# Fitting a minibinder to a greasy patch with a charged border

How does a small protein cover exposed hydrocarbon while satisfying the charges beside it? That was the problem posed by a type II secretion system F family protein from Latilactobacillus sakei. All structures and outcomes here were model predictions, and experiments might tell a different story.

The target sequence: MYKLRQQAQFYADFLQLLGRLLENGFSLQQAFAFLPIVFPKQRQWLNQVNQALEKGDSLAVSLAHVDFPTDYVGQIELTELQGNLGQCLWHLGQIQSIRQKRRREIRGVLAYPLFLLAFLGA

The starting binder, of 93 residues: MSDDDDFFDKKERKREEKRALESLVKQLKALADKLKDKADNDETSILYRFLTILAEFLEDKLDDGDVDEDFVENAQEALDVFFKFYDKQERNA

Computed backbone of the complex, before any changes:
């Protein structure tokens, strides 16, 4: 279970950073040259993905090789066909990050009650 | 629950992690600025762009409070690798 929580956090960071790199004109080859430097604990995982990419596999297929969450793989596959890969990755990373924060935001966020008070004119 | 000492220890660790990440962001931006001032080549341009994106990514983590101890430690070691890349580019330029 500890590895699964660390992987879930890594997945959010990986998706967000990779998405940003692609949106700024990086190729997947260029991005994967830098990602193992930033995520040294996941270097083997990243190298396996990069090896599949070097063999000509799509990013979706390459991530499936390392048991990346199936719902994300499916969405990545669709956007690879449509040409919006960087935006997709960034958006998926944001969703993953929000899921990890959800418990904290539910407890500490009073935005909905404050919005209702402003709407009603308390 | 029960551990006031544990709560305060975690809050102090979060504060240290935030300061460490702020320092890292400053160092990445400084290195990117040095690379921007150098003669452009493919390796220097790519590294400059990457460091800028990484610094912005880390700033977003600071704003969100989404910082963990392992990530900060890994990012510090990554910074050392980036300085080595810069040092190598200086000698080759």
């Amino acid at each position: 279970m500890y590895k699964l929580r660390q992987q879930a956090q890594f997945y959010a960071d990986f998706l967000q950073l990779l998405g940003r790199l692609l949106e700024n004109g990086f190729s997947l080859q260029q991005a994967f040259a830098f990602l193992p430097i930033v995520f040294p604990k996941q270097r083997q995982w990243l190298n396996q993905v990069n090896q599949a990419l070097e063999k000509g596999d799509s990013l979706a297929v390459s991530l499936a090789h390392v048991d990346f969450p199936t719902d994300y793989v499916g969405q990545i596959e669709l956007t690879e066909l449509q040409g919006n890969l960087g935006q997709c990755l960034w958006h998926l990373g944001q969703i993953q990050s929000i899921r990890q924060k959800r418990r904290r935001e539910i407890r500490g966020v009073l935005a909905y009650p404050l919005f209702l008070l402003a709407f009603l004119g308390a | 629950m029960s551990d006031d000492d544990d709560f305060f220890d975690k809050k102090e660790r979060k504060r240290e992690e935030k300061r460490a990440l702020e320092s890292l962001v400053k160092q990445l931006k400084a290195l990117a600025d040095k690379l921007k001032d150098k003669a452009d080549n493919d390796e220097t341009s790519i590294l400059y762009r990457f460091l800028t994106i990484l610094a912005e990514f880390l700033e977003d983590k600071l704003d969100d409070g989404d910082v963990d101890e392992d990530f900060v430690e890994n990012a510090q070691e990554a910074l050392d690798v980036f300085f080595k890349f810069y040092d190598k580019q200086e000698r080759n330029a």

The binder's second and third helices covered target L17, L21, F26, F34, I37 and V38, with the target's charged D13, R20, K41 and K101 nearby. A script chose the mutations, and each variant was compared with the working design, the best found up to that point. Mutated positions always belong to the binder.

## L47->I, R49->Y, L54->R and F82->I

Once these mutations were made, the binder was predicted to grip far more loosely, and it had no reliable pose. Originally, R49 hydrogen-bonded to the backbone of target N24, L54 rested on target V38, and F82 covered target F34 and I37, while L47 grazed target F34. Putting arginine against valine may have been costly, but that change was not isolated.

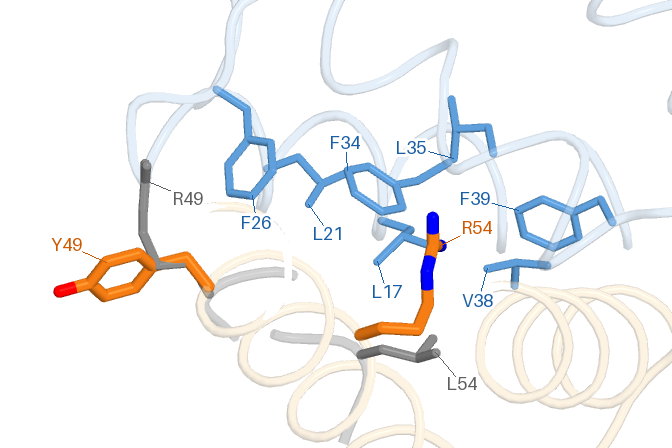
R49->Y and L54->R overlaid on the earlier pose near target F26, F34 and V38, with old side chains gray, new ones orange and target residues blue. The close-ups each come from a single predicted structure, whose polar contacts are dashed; the discussion ignores those that don't recur across predictions.

## I53->Y

I53->Y: predicted binding deteriorated sharply. Tyrosine kept isoleucine's contacts with target R20, L21, N24 and F26, and even added a hydrogen bond to target N24. The contacts alone did not explain the loss; perhaps the ring was too bulky for this spot.

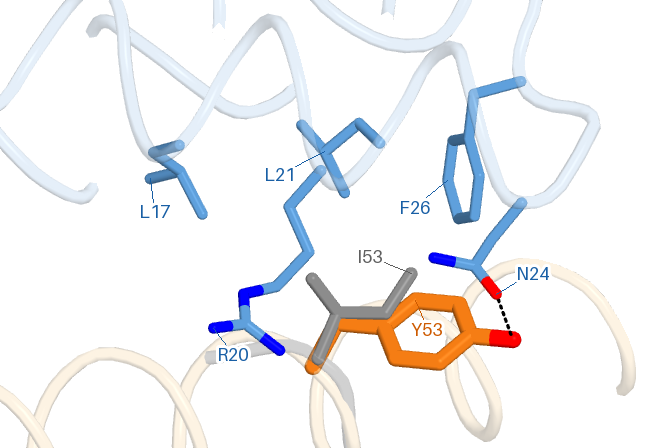
I53->Y among target R20, L21, N24 and F26.

## S2->K

S2->K was essentially neutral for predicted binding and was not kept. Neither residue, near the start of the first helix, made lasting contact with the target.

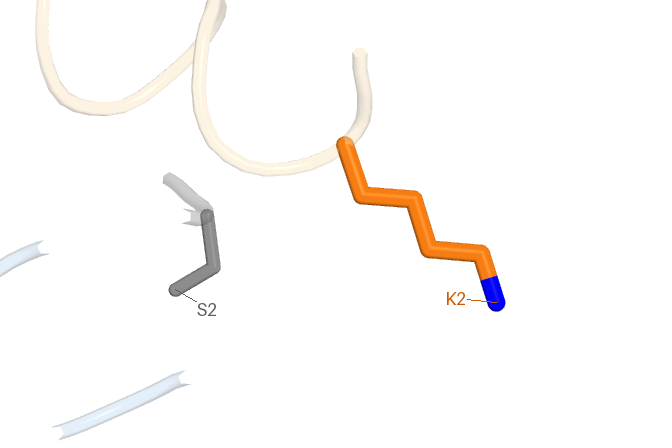
S2->K, with the old binder overlaid on the new pose and no target residue close enough to draw.

## L58->Y

Predicted affinity improved after L58->Y, and this variant became the working design. Leucine, on the second helix, had made no stable contact, whereas tyrosine just reached target V38. The longer ring may have extended the covered surface, though so faint a touch hardly explained the gain.

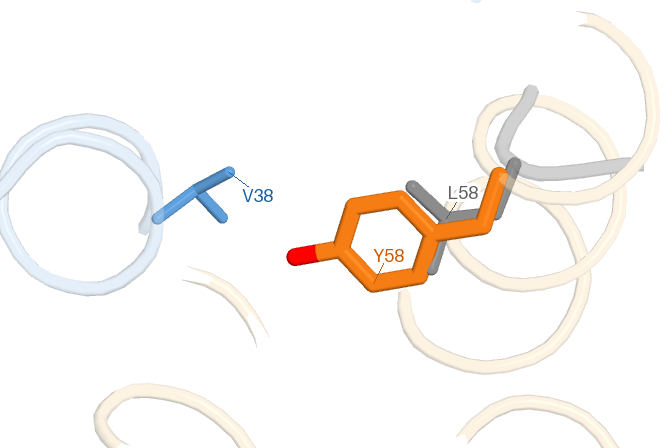
L58->Y beside target V38.

## S2->K

With S2->K made in the new working design, the modelled grip stayed about the same, and the mutation was left out. Position 2 again stayed clear of the target. A salt bridge appeared between binder D64 and target K101, without evident benefit.

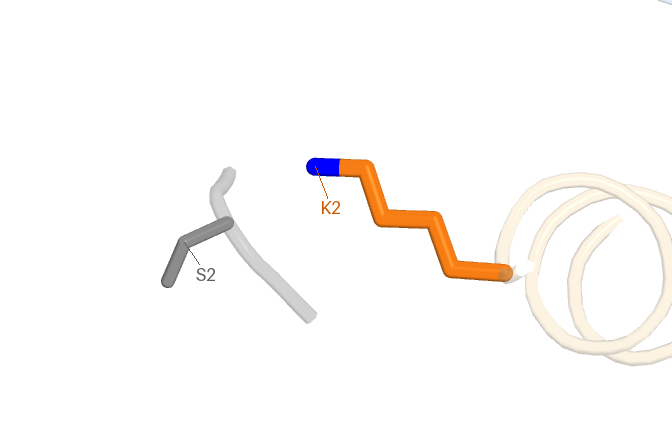
S2->K, with the old binder laid onto the new pose and no target residue in range.

## R49->N

R49->N: computed binding held steady, so arginine stayed. Asparagine still lay against target F26 but lost the hydrogen bond to the backbone of target N24, suggesting that this bond was dispensable.

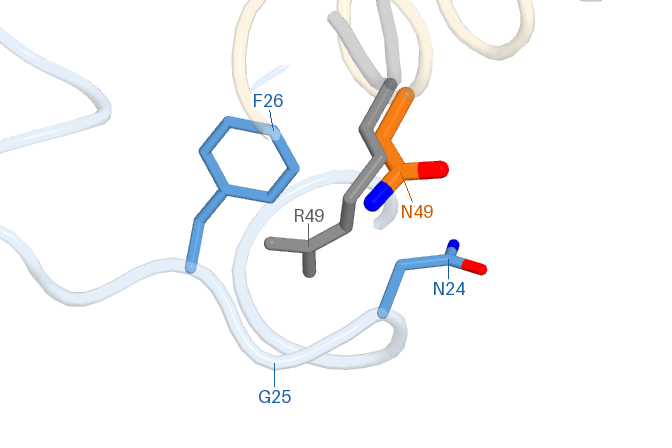
R49->N near target N24, G25 and F26.

## F57->K, D60->I, K61->N and V81->M

This set was a large predicted loss, leaving no trustworthy pose. Binder F57 had lain against target D13 and L17, and V81 against target I37. Binder D60 and K61 had formed salt bridges with target R20 and D13, respectively. Removing a ring and both charges at once plausibly undid this stretch of the second helix.

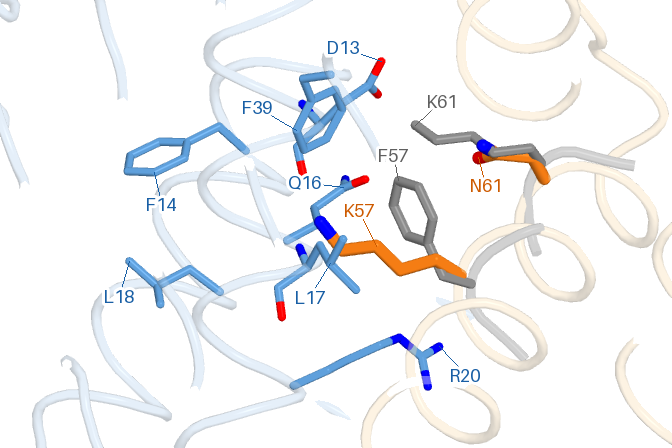
F57->K and K61->N overlaid on the earlier pose near target D13, Q16, L17 and R20.

## M1->S, R13->K, F57->Y and D66->F

Predicted affinity rose after these mutations, and all four entered the working design. Binder positions 1 and 13 made no lasting target contact before or after. Y57 kept phenylalanine's contact with target L17, reached target Q16, and hydrogen-bonded to the backbone of target D13.

In the loop, D66 had only brushed target K101 and R104, whereas F66 settled against target Q9 and R104. Aromatic faces often suit amide and guanidinium groups. Either new ring could have helped, but their contributions were not separated.

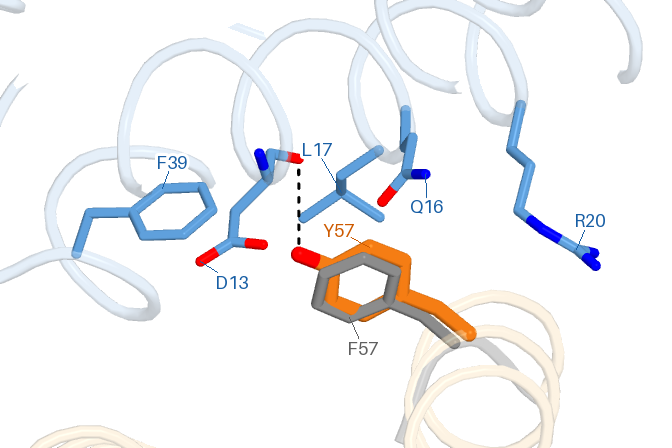
F57->Y among target D13, Q16, L17 and R20.

## L54->M, E56->Q, F66->M and F82->Q

With these mutations in place, the expected grip was far looser. Binder M54 only grazed target V38, and Q56 gave up glutamate's salt bridge to target R20. M66 and Q82 made faint contacts where rings had rested on target Q9 and R104, and on target F34 and I37. Binder Y57 also lost its backbone hydrogen bond, so the damage appeared widespread.

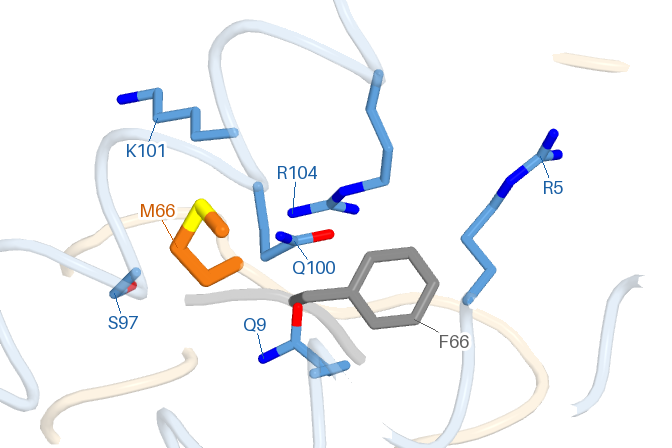
F66->M near target Q9, S97 and R104.

## F82->L

F82->L: predicted binding was little changed, and phenylalanine was retained. Leucine, on the third helix, held target I37 but not target F34, which binder L47 also released. Binder F85 moved against target I37, perhaps compensating.

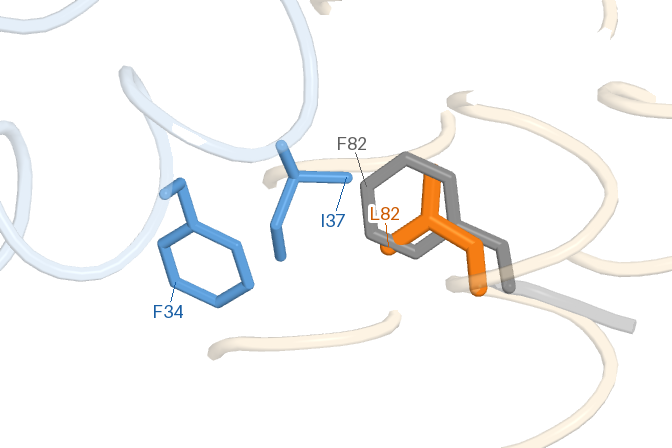
F82->L beside target F34 and I37.

## D64->K

D64->K was a loss for predicted binding. The loop aspartate had lightly touched target K101, while lysine brushed target Q94 instead. Charge repulsion was a reasonable explanation, since like charges now sat in the same neighborhood.

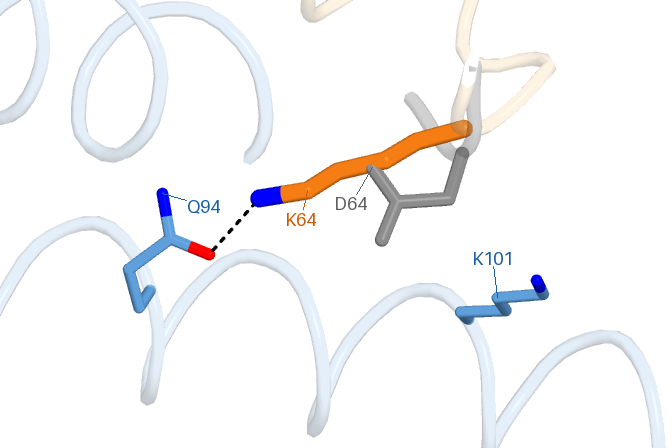
D64->K near target Q94 and K101.

## K10->P

Computed affinity was about the same after K10->P, which was not adopted. Proline can disrupt a helix, but this first-helix position had no lasting target contact either way. Binder F85 gained contact with target I37, to no clear effect.

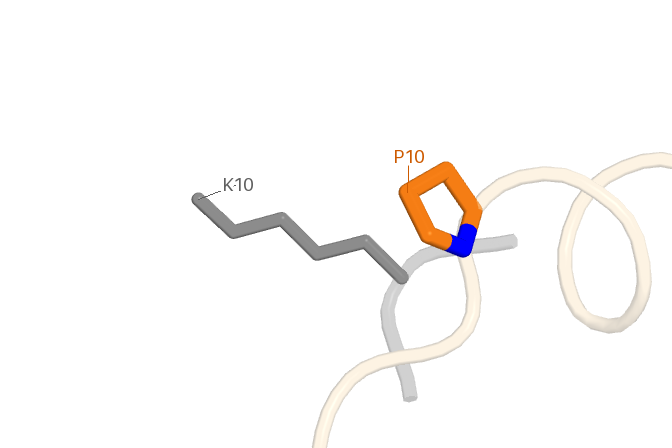
K10->P, with no target residue near enough to show.

## I53->V

Once I53->V was made, the binder was expected to hold about as tightly, and isoleucine stayed. Valine lost target F26 but kept target R20, L21 and N24. Set beside the tyrosine result, this suggested that the position tolerated shrinking better than enlargement.

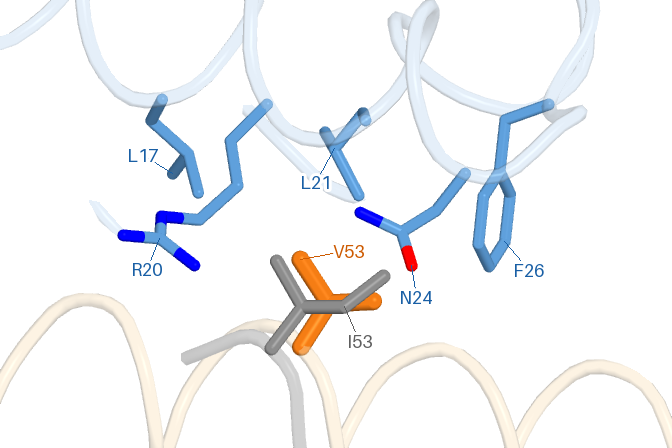
I53->V among target R20, L21, N24 and F26.

## R49->K, F50->Y, F66->T and E77->P

With this combination, modelled binding deteriorated greatly. Binder K49 lost the hydrogen bond to target N24, although that loss had been tolerated with asparagine. Y50 brought a hydroxyl toward target L21, F26 and F34 and lost target V38. T66 left target Q9 and R104, and P77 left target P40 while placing proline in the third helix. Any of these last three could have contributed.

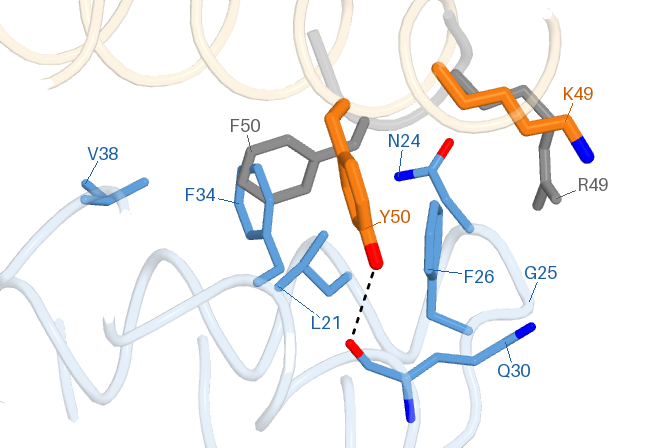
F50->Y and R49->K near target L21, N24, F26, F34 and V38.

## L47->I, K61->R, F71->A and E77->K

Together these were a heavy loss for predicted binding. Binder I47 still met target F34, and R61 kept the salt bridge to target D13 but lost the hydrogen bond to target Q16. A71 gave up a faint touch on target D13, K77 loosened from target P40, and binder Y57 lost its backbone bond. Shrinking F71 might also have weakened the binder's own core.

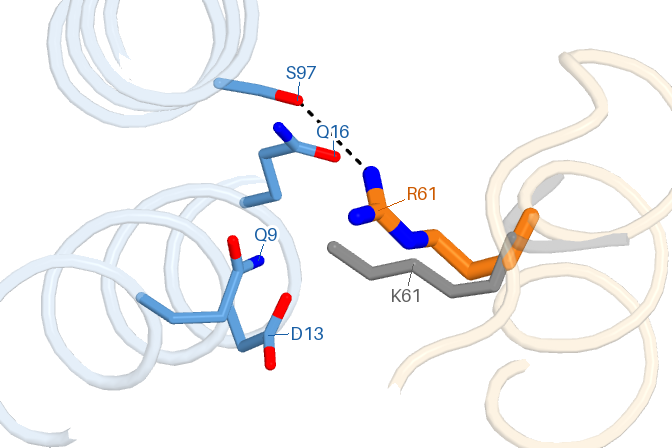
K61->R near target Q9, D13 and Q16.

## I53->F, F66->W, F71->Y and E77->Q

Predicted affinity fell after these mutations. Binder W66 and Q77 preserved their predecessors' contacts, and Y71 added hydrogen bonds to target Q9 and D13. F53, however, lost target R20 and L21, keeping target N24 and F26. That fitted the idea that rings sat poorly at position 53, without proving it responsible.

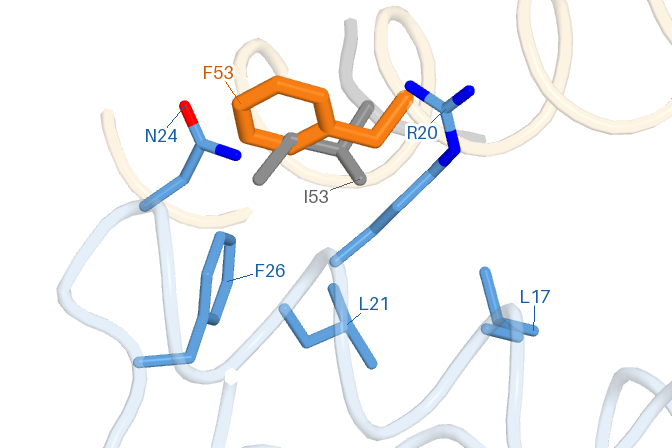
I53->F among target R20, L21, N24 and F26.

## L47->F

After L47->F, the computed grip was about as tight as before, so leucine remained. The ring only skimmed target F34, which leucine had contacted properly, and binder F82 lost that residue too. Extra bulk evidently bought nothing.

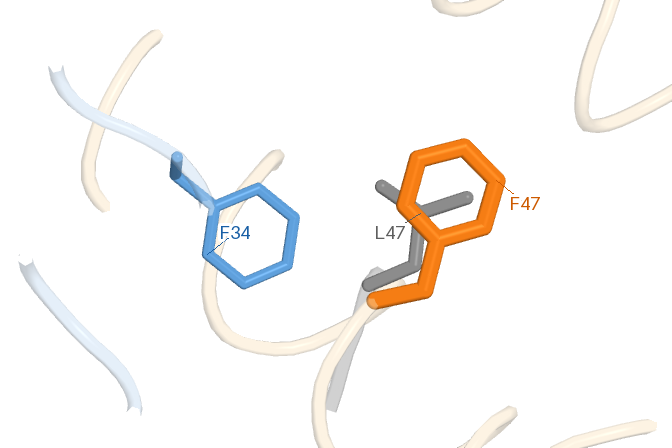
L47->F beside target F34.

## D70->I

D70->I: predicted binding held steady, and aspartate was kept. It had hydrogen-bonded to target Y2 and Q6 and formed a salt bridge with target K41. Isoleucine instead leaned on target Q6 and K41, while binder N74 gained a hydrogen bond to target K41, possibly offsetting the lost bonds.

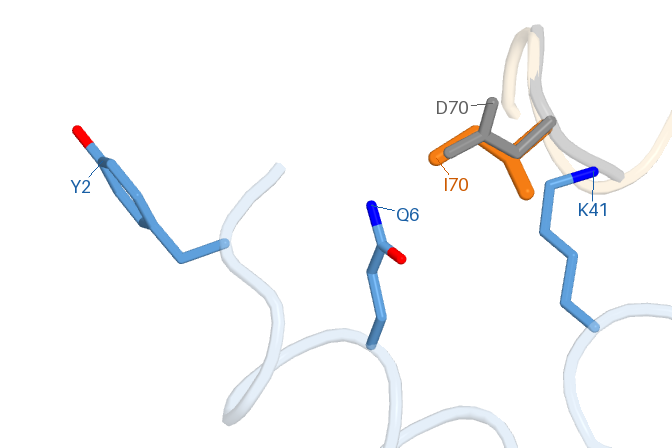
D70->I near target Y2, Q6 and K41.

## I46->G, L54->Y, Y57->K and F66->L

This group was a large loss in predicted binding, and no dependable pose emerged. Glycine removed the side chain that met target F34, and tyrosine enlarged the one on target V38. Lysine replaced the ring on target Q16 and L17, and leucine the ring on target Q9 and R104. No single cause could be identified.

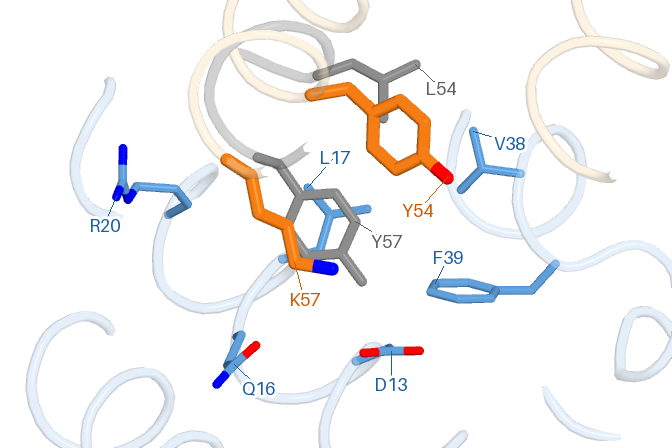
Y57->K and L54->Y overlaid on the earlier pose near target D13, L17 and V38.

## What this target asked of a binder

The best design carried M1->S, R13->K, F57->Y, L58->Y and D66->F. It had a confidently modelled interface and was predicted to bind far better than the starting binder.

Its sequence: SSDDDDFFDKKEKKREEKRALESLVKQLKALADKLKDKADNDETSILYRFLTILAEYYEDKLDDGFVDEDFVENAQEALDVFFKFYDKQERNA

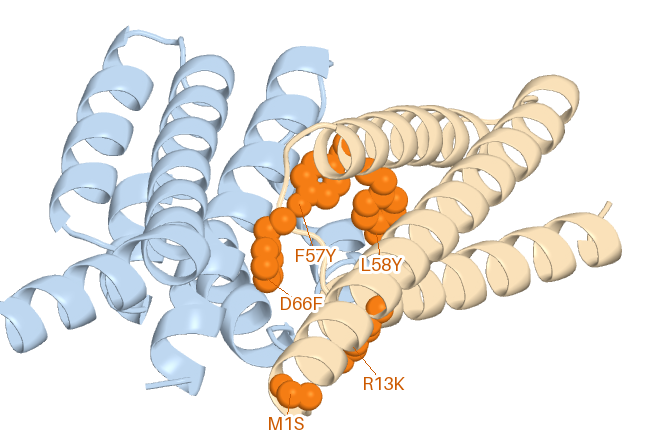
The whole final complex, with the target pale blue, the binder pale orange and side chains changed from the start as orange spheres.

The predictions favored a nonpolar center, with binder F50 and L54 over the patch formed by target L21, F26, F34 and V38, flanked by binder I46, L47, V81 and F82. Position 53 suited a compact, branched side chain. Tyrosine was favored at 58, and tyrosine at 57 and phenylalanine at 66 were favored as part of a group.

At the border, the favored design matched charges: binder E56 and D60 faced target R20, binder K61 faced target D13, and binder D64 lay near target K101. Binder positions 49 and 70 could give up their polar bonds, and 82 accepted leucine.

The predictions argued against a ring at 53 and a positive charge at 64. More tentatively, since these came only in combinations, they disfavored lysine at 57 and polar side chains in the center. Added hydrogen bonds did not guarantee better predicted binding; fit appeared to matter more.